Designing a small protein binder for a GSK3B-interacting protein-like target from Centruroides

Target sequence: MNNNSDQENGITWREEAESVISDVKFAVSGISISEILPLTERIVYLNIETKENRKMCLEMSPRGFRVVSESFDVIDPEHLQNTKYYETLYSLLDTHSPQYRQLFGNALVNKLSKLQC

Starting binder sequence: GKSLLEIIKEKIKTATPEQAEQILIDVAEYANKMSNLDLKEILDELKGKKFNAEIIEKNGKIIVKNDKFTLVFEKNEEKKYKATTIEIKKVQ

All structures and binding effects described here were predicted by computation, and none was measured.

1. The first step combined I8M and Y30L. In the binder's first helix, Ile8 only grazed the target's Leu108 and Leu112, while Tyr30, in the second helix, lay against target Phe104, Ala107, Leu108 and Lys111. The pair seemed to diminish predicted affinity, and the starting design remained the baseline. No reliable bound structure emerged. Leucine may have covered less of that patch than an aromatic ring, but the two substitutions could not be judged separately.

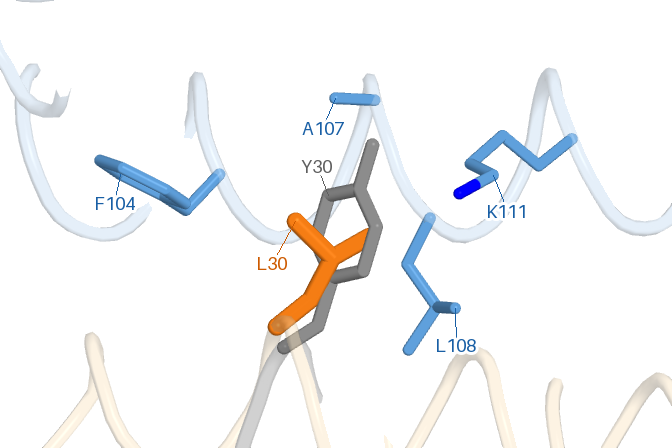
Y30L beside target Phe104, Ala107, Leu108 and Lys111, with the old side chain gray, the new one orange and target residues blue. The close-ups each come from a single predicted structure, whose polar contacts are dashed; the discussion ignores those that don't recur across predictions.

2. L4F and K11R both altered the first helix, where Leu4 touched target Leu108 and Lys11 rested on target Leu112. In terms of predicted binding, they were a setback relative to the baseline and were dropped. The binder's placement became uncertain. Both replacements were larger, so crowding was a possible cause.

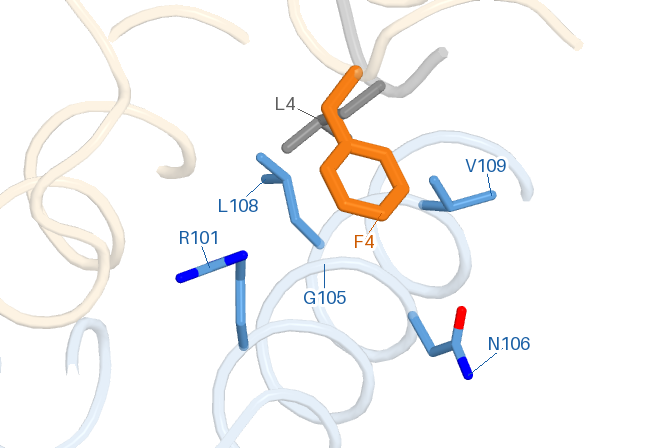
L4F with target Arg101, Gly105, Asn106, Leu108 and Val109.

3. K33I replaced a lysine in the second helix that formed a salt bridge with target Asp23, packed against target Tyr90 and Phe104, and hydrogen-bonded through its backbone to target Tyr100. The binder's modelled hold became looser, so Lys33 stayed. No dependable pose was found. Lysine offers a long nonpolar stem for aromatic neighbours and a positive tip for an acid, and the short, uncharged isoleucine probably could not do both jobs.

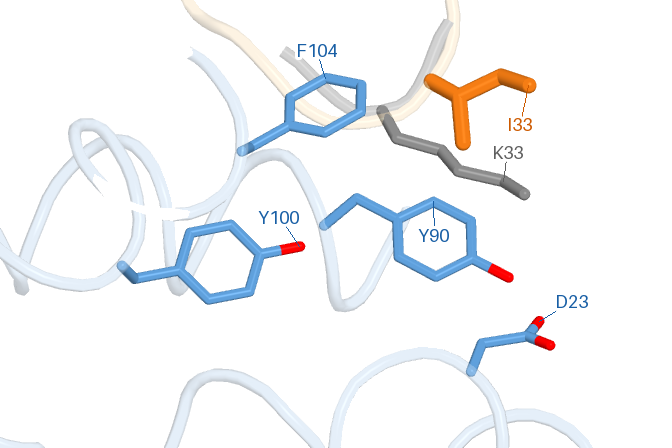
K33I with target Asp23, Tyr90, Tyr100 and Phe104.

4. K11N and Y30E changed the lysine on target Leu112 and the tyrosine on target Phe104, Ala107, Leu108 and Lys111. Per the model, binding moved downward, and neither was kept. The complex could not be placed with confidence. Both substitutions put shorter, polar side chains against largely hydrophobic surface, a plausible cost even with the target's Lys111 available to pair with glutamate.

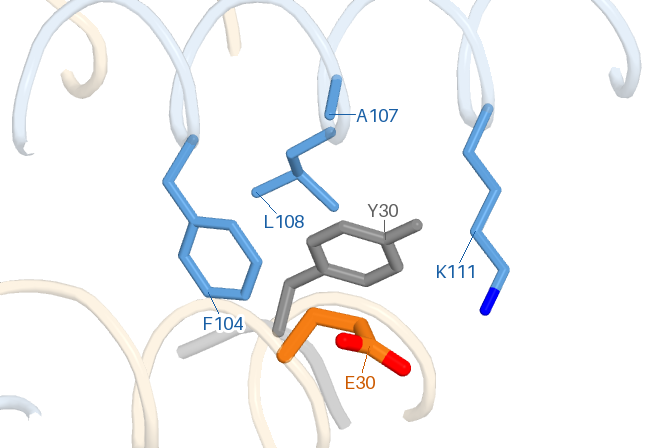
Y30E with target Phe104, Ala107, Leu108 and Lys111.

5. K11P altered the same first-helix contact with target Leu112, and S35T changed a loop serine that touched and hydrogen-bonded to target Asp94. Together they appeared to lower predicted affinity, leaving the baseline unchanged. There was no trustworthy pose to inspect. Proline lacks the backbone hydrogen needed within a helix, which made it the likelier culprit, though threonine was not tested alone.

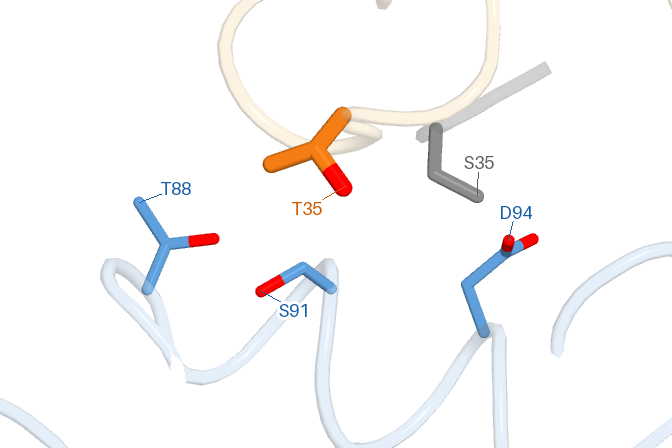
S35T with target Thr88, Ser91 and Asp94.

6. D26Y replaced an aspartate in the second helix that lay against target Lys111. For predicted binding, this was an improvement, and it became the baseline. Tyr26 kept the Lys111 contact and also reached target Leu115, although binder Gln19 lost its hydrogen bond to the Leu115 backbone. An acid might seem the natural partner for lysine, but a ring covering both the lysine's stem and a neighbouring leucine apparently served better.

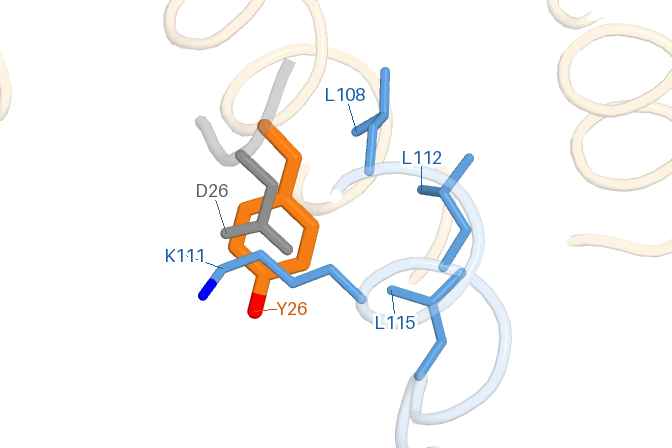
D26Y with target Leu108, Lys111, Leu112 and Leu115.

7. I8M was next paired with Q19M. Ile8 sat at the fringe of target Leu108 and Leu112, and Gln19, in the second helix, lay against the target's last residues, Gln116 and Cys117. The predicted grip became far looser, and both were discarded. No credible pose remained. Methionine at position 8 had now featured in two weaker designs, which cast suspicion on it without isolating its effect.

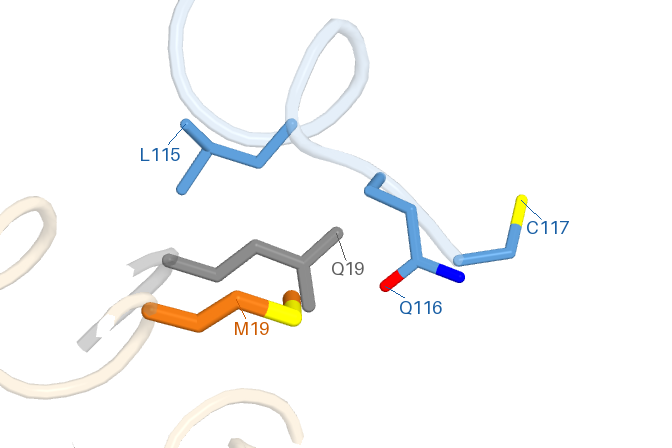
Q19M with target Leu115, Gln116 and Cys117.

8. T14K changed a first-helix threonine with no steady target contact, and I23M a second-helix isoleucine that packed against target Leu112 and Leu115. Computed binding moved upward, and both joined the baseline. Met23 kept those leucines and extended to target Gln116, which Lys14 only brushed. Elsewhere, binder Leu4 shifted from target Leu108 to Gly105, Ile8 settled onto target Leu112, and Lys11 gained a hydrogen bond to target Ser113. The flexible methionine may have let the helices seat better, though the gain belonged to the pair.

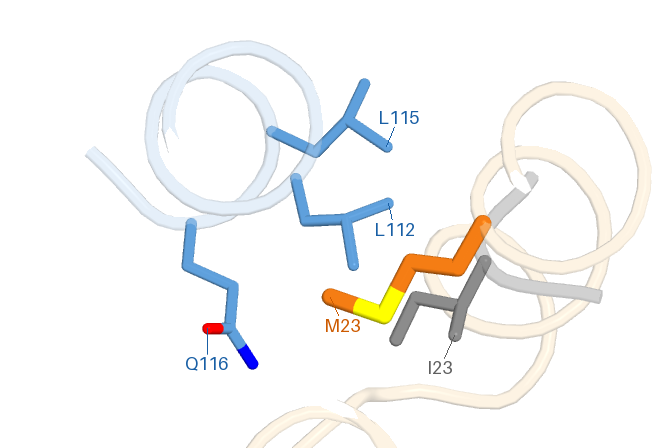
I23M with target Leu112, Leu115 and Gln116.

9. I8Y, made alone, replaced the first-helix isoleucine now resting on target Leu112. It seemed to weaken predicted binding and was not retained. Tyr8 made no steady target contact. Binder Leu4 slid from target Gly105 back to Leu108, Lys11 touched target Ser113 without its hydrogen bond, and Gln19 left target Gln116. The ring was probably too bulky for this site and displaced the helix.

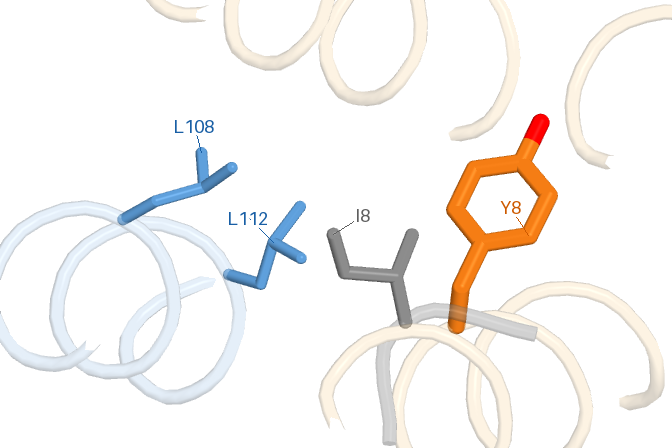
I8Y with target Leu108 and Leu112.

10. M23L changed the methionine spanning target Leu112, Leu115 and Gln116. In modelled binding it fell short of the baseline, so Met23 stayed. Leu23 touched only Leu112, and binder Lys11 lost its hydrogen bonds to target Ser113 and Gln116, while Leu4 regained target Leu108. Since leucine is also hydrophobic, this single substitution suggested that methionine's length and unbranched shape mattered.

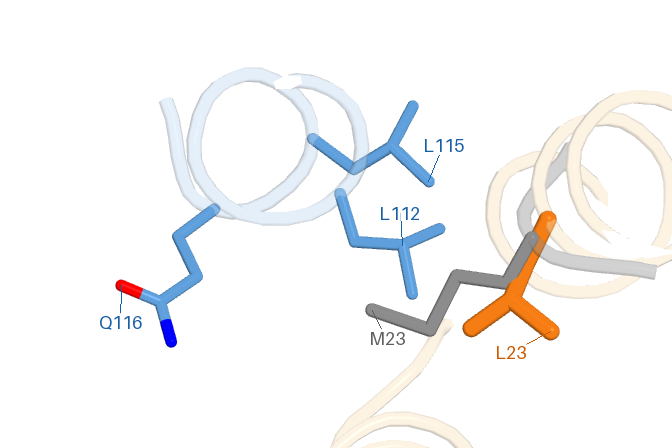
M23L with target Leu112, Leu115 and Gln116.

11. A15D altered a loop alanine that just skimmed target Gln116. Alongside it, Q19R replaced a glutamine that in this baseline touched Gln116 and hydrogen-bonded to the backbone of target Leu115. The expected hold was much looser, and the pair was set aside. No reliable arrangement was obtained. New charges may have fitted poorly beside the target's tail, but either substitution could have been responsible.

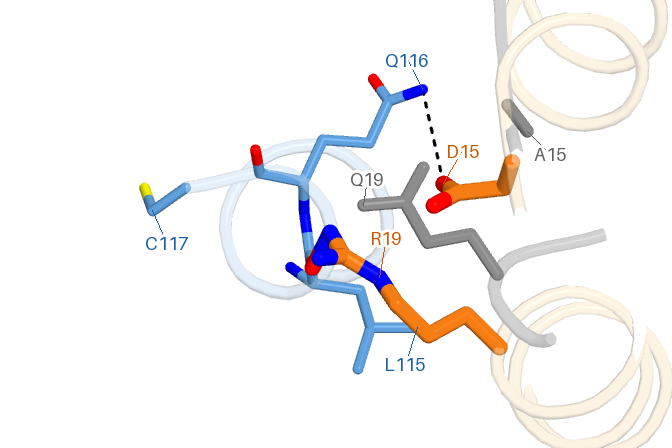
Q19R and A15D with target Leu115, Gln116 and Cys117.

12. I8E returned to the first-helix position packed against target Leu112. According to the model, binding dropped sharply, and Ile8 was retained. The binder no longer had a well-defined position on the target. Pressing a carboxylate against leucine would strip away its water without offering a polar partner, a likely reason for so large a loss from one substitution.

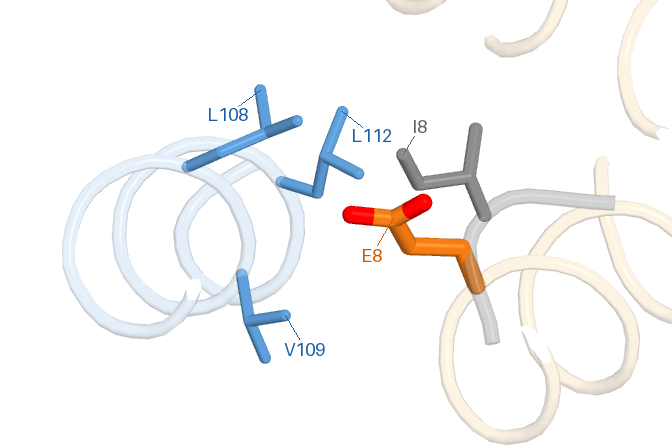
I8E with target Leu108, Val109 and Leu112.

13. K33M changed the lysine that engaged target Asp23, Tyr90, Tyr100 and Phe104, and M34Y changed the next residue, a loop methionine on target Phe104 and Gly105. The pair appeared to reduce predicted affinity and was not carried forward. Met33 kept only Tyr90, and Tyr34 only Phe104. Binder Tyr30 also lost target Ala107. Lys11's added contact with target Ser113 and the end of a like-charge encounter between binder Glu77 and target Glu87 did not compensate. As with K33I, losing the salt bridge probably contributed.

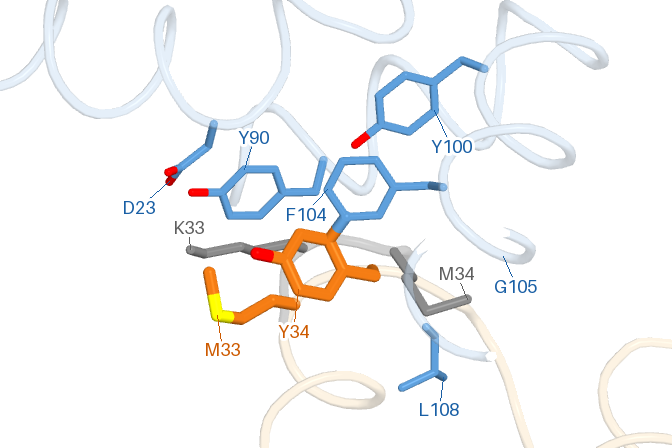
K33M and M34Y with target Asp23, Tyr90, Tyr100, Phe104, Gly105 and Leu108.

14. L5Q, in the first helix, and N36G, in the loop after the second, changed residues without steady target contacts. For computed binding, they were an advance and entered the baseline. Neither new residue engaged the target. However, binder Ser35 gained a hydrogen bond to target Arg101 while losing its packing against target Asp94, and binder Val27 lost target Leu108 and Leu112. Glycine may have let the loop adjust, but these mixed changes did not clearly explain the gain.

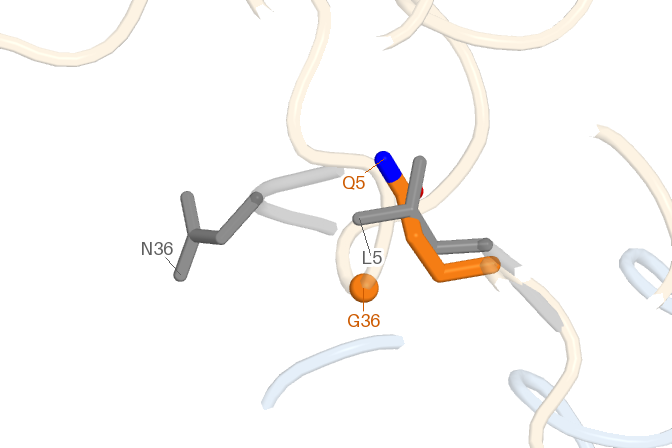
N36G and L5Q, with the old binder laid onto the new pose and no target residue near enough to be drawn.

15. L4H, I8R and Y30T came together. Leu4 had touched target Gly105, Ile8 target Leu108 and Leu112, and Tyr30 target Phe104, Ala107 and Leu108. The modelled grip was far looser, and none was adopted. His4 hydrogen-bonded to target Gln102 and Asn106 and also touched Gly105 and Val109, but Arg8 kept only Leu112 and Thr30 had no steady contact. Binder Tyr26 traded target Leu112 and Leu115 for Leu108, and Gln19 lost its bond to Leu115. The new polar contacts apparently could not repay the lost hydrophobic packing.

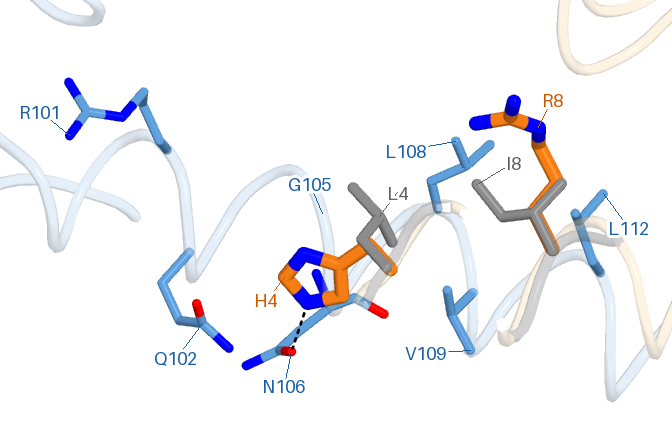
L4H and I8R with target Arg101, Gln102, Gly105, Asn106, Leu108, Val109 and Leu112.

16. E74S changed a glutamate in the binder's third strand that had no steady target contact. By the model's account, binding moved neither up nor down to any clear degree, and the baseline stood. Ser74 also stayed clear of the target, which presumably explained why removing the charge mattered so little.

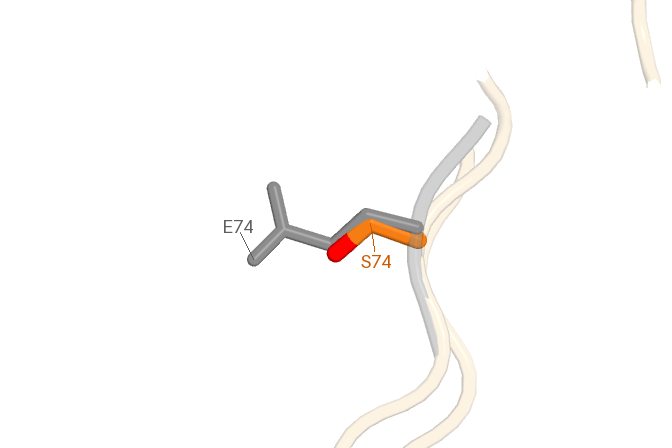
E74S, with no target residue near enough to be drawn.

17. K33R, L37A and K82R were combined. Lys33 held target Asp23, Tyr90, Tyr100 and Phe104, the loop residue Leu37 packed against target Leu108, and Lys82, in the fourth strand, had no steady target contact. The set seemed to diminish predicted affinity greatly and was discarded. Arg33 preserved all the lysine's contacts and Arg82 remained uninvolved, but Ala37 lost Leu108. Binder Ser35 exchanged its bond to target Arg101 for packing on Asp94, and Ile8 gained target Val109. Shortening Leu37 was the most visible suspect, though it was not isolated.

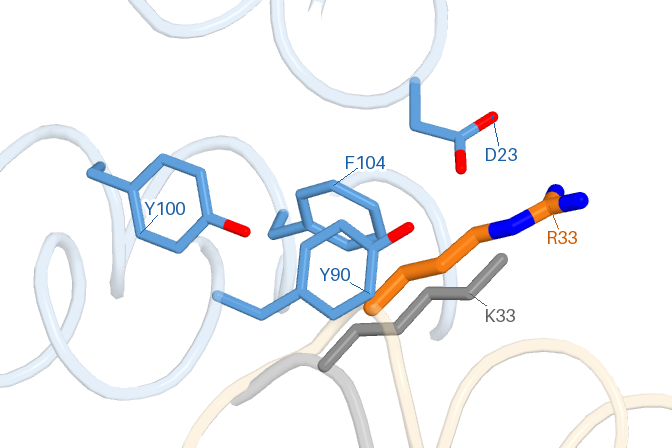
K33R with target Asp23, Tyr90, Tyr100 and Phe104.

18. S35R replaced the loop serine that hydrogen-bonded to target Asp94 and Arg101, and N76D changed a third-strand asparagine with no steady target contact. In predicted binding, the pair was a loss against the baseline and was not kept. Arg35 merely lay against Asp94, forming neither a salt bridge nor the serine's hydrogen bonds, while Asp76 stayed off the interface. Arginine was perhaps too long for this spot, and target Arg101 may have repelled it.

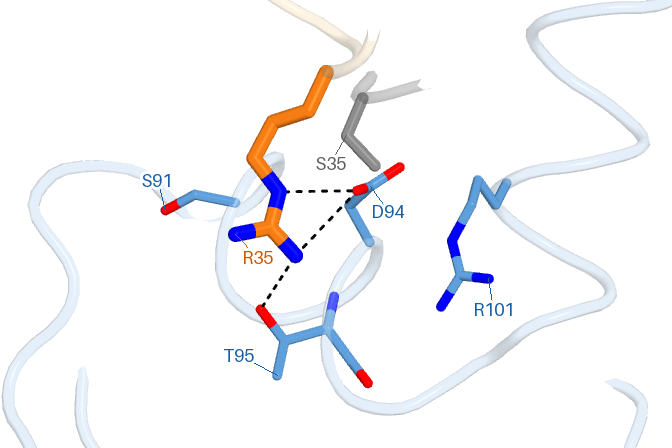
S35R with target Ser91, Asp94, Thr95 and Arg101.

19. I8V, K14R and Q19G were made together. Ile8 packed against target Leu108 and Leu112, Lys14 grazed target Gln116, and Gln19 touched Gln116 and hydrogen-bonded to the target's Leu115 backbone. The computed hold became tighter, and all three were kept. Val8 retained Leu112, Arg14 brushed target Cys117, and Gly19 made only glancing contact with Leu115 and Gln116. Binder Thr16, in the loop between the helices, now packed against Gln116 and hydrogen-bonded to it, including backbone to backbone, while Ser35 lost its bond to target Arg101. Removing the side chain at position 19 may have let the target's tail approach the loop, though no substitution could be credited alone.

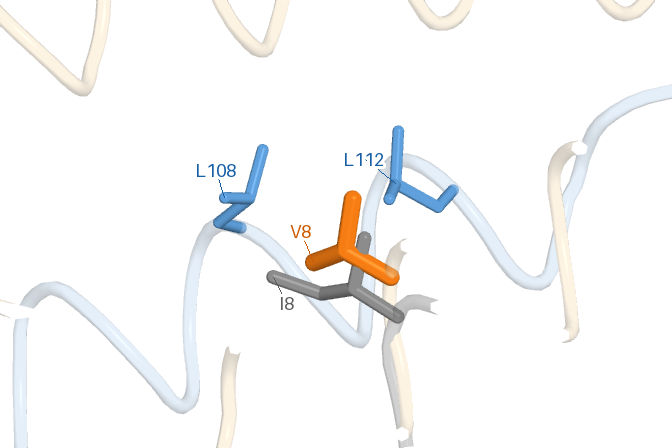
I8V with target Leu108 and Leu112.

That last design was the best overall, with a confidently modelled interface and far stronger predicted binding than the start. Its net substitutions were L5Q, I8V, T14R, Q19G, I23M, D26Y and N36G.

Final binder sequence: GKSLQEIVKEKIKRATPEGAEQMLIYVAEYANKMSGLDLKEILDELKGKKFNAEIIEKNGKIIVKNDKFTLVFEKNEEKKYKATTIEIKKVQ

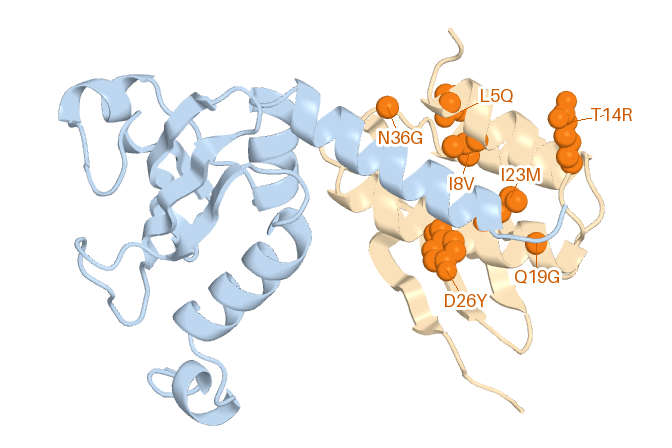
The final complex, with the target pale blue, the binder pale orange and side chains that differ from the start shown as orange spheres.

Taken together, the predictions favored hydrophobic cover along the target helix bearing Phe104, Leu108, Val109 and Leu112, continuing to Leu115. On the binder, Tyr26 and the long, flexible Met23 had the clearest support from single substitutions. Tyr30, Met34 and Leu37 covered the Phe104 and Leu108 end, supported by Leu4, Ile7 and Val27, although their individual importance was not isolated. Position 8 suited a compact hydrophobic residue, isoleucine or valine.

Around this patch, the predictions favored specific polar partners on the binder: a long, positive side chain at 33 for target Asp23, a small serine at 35 for target Asp94, and Lys11 lying across target Leu112 to reach Ser113. At the target's tail, they favored a design with glycine at 19 and Thr16 bonded to target Gln116.

The predictions argued against a bulky ring or an acid at binder position 8, leucine at 23 and uncharged residues at 33. More tentatively, because other substitutions accompanied them, they also disfavored replacing Lys11, shrinking Tyr30 or Leu37, and enlarging Ser35.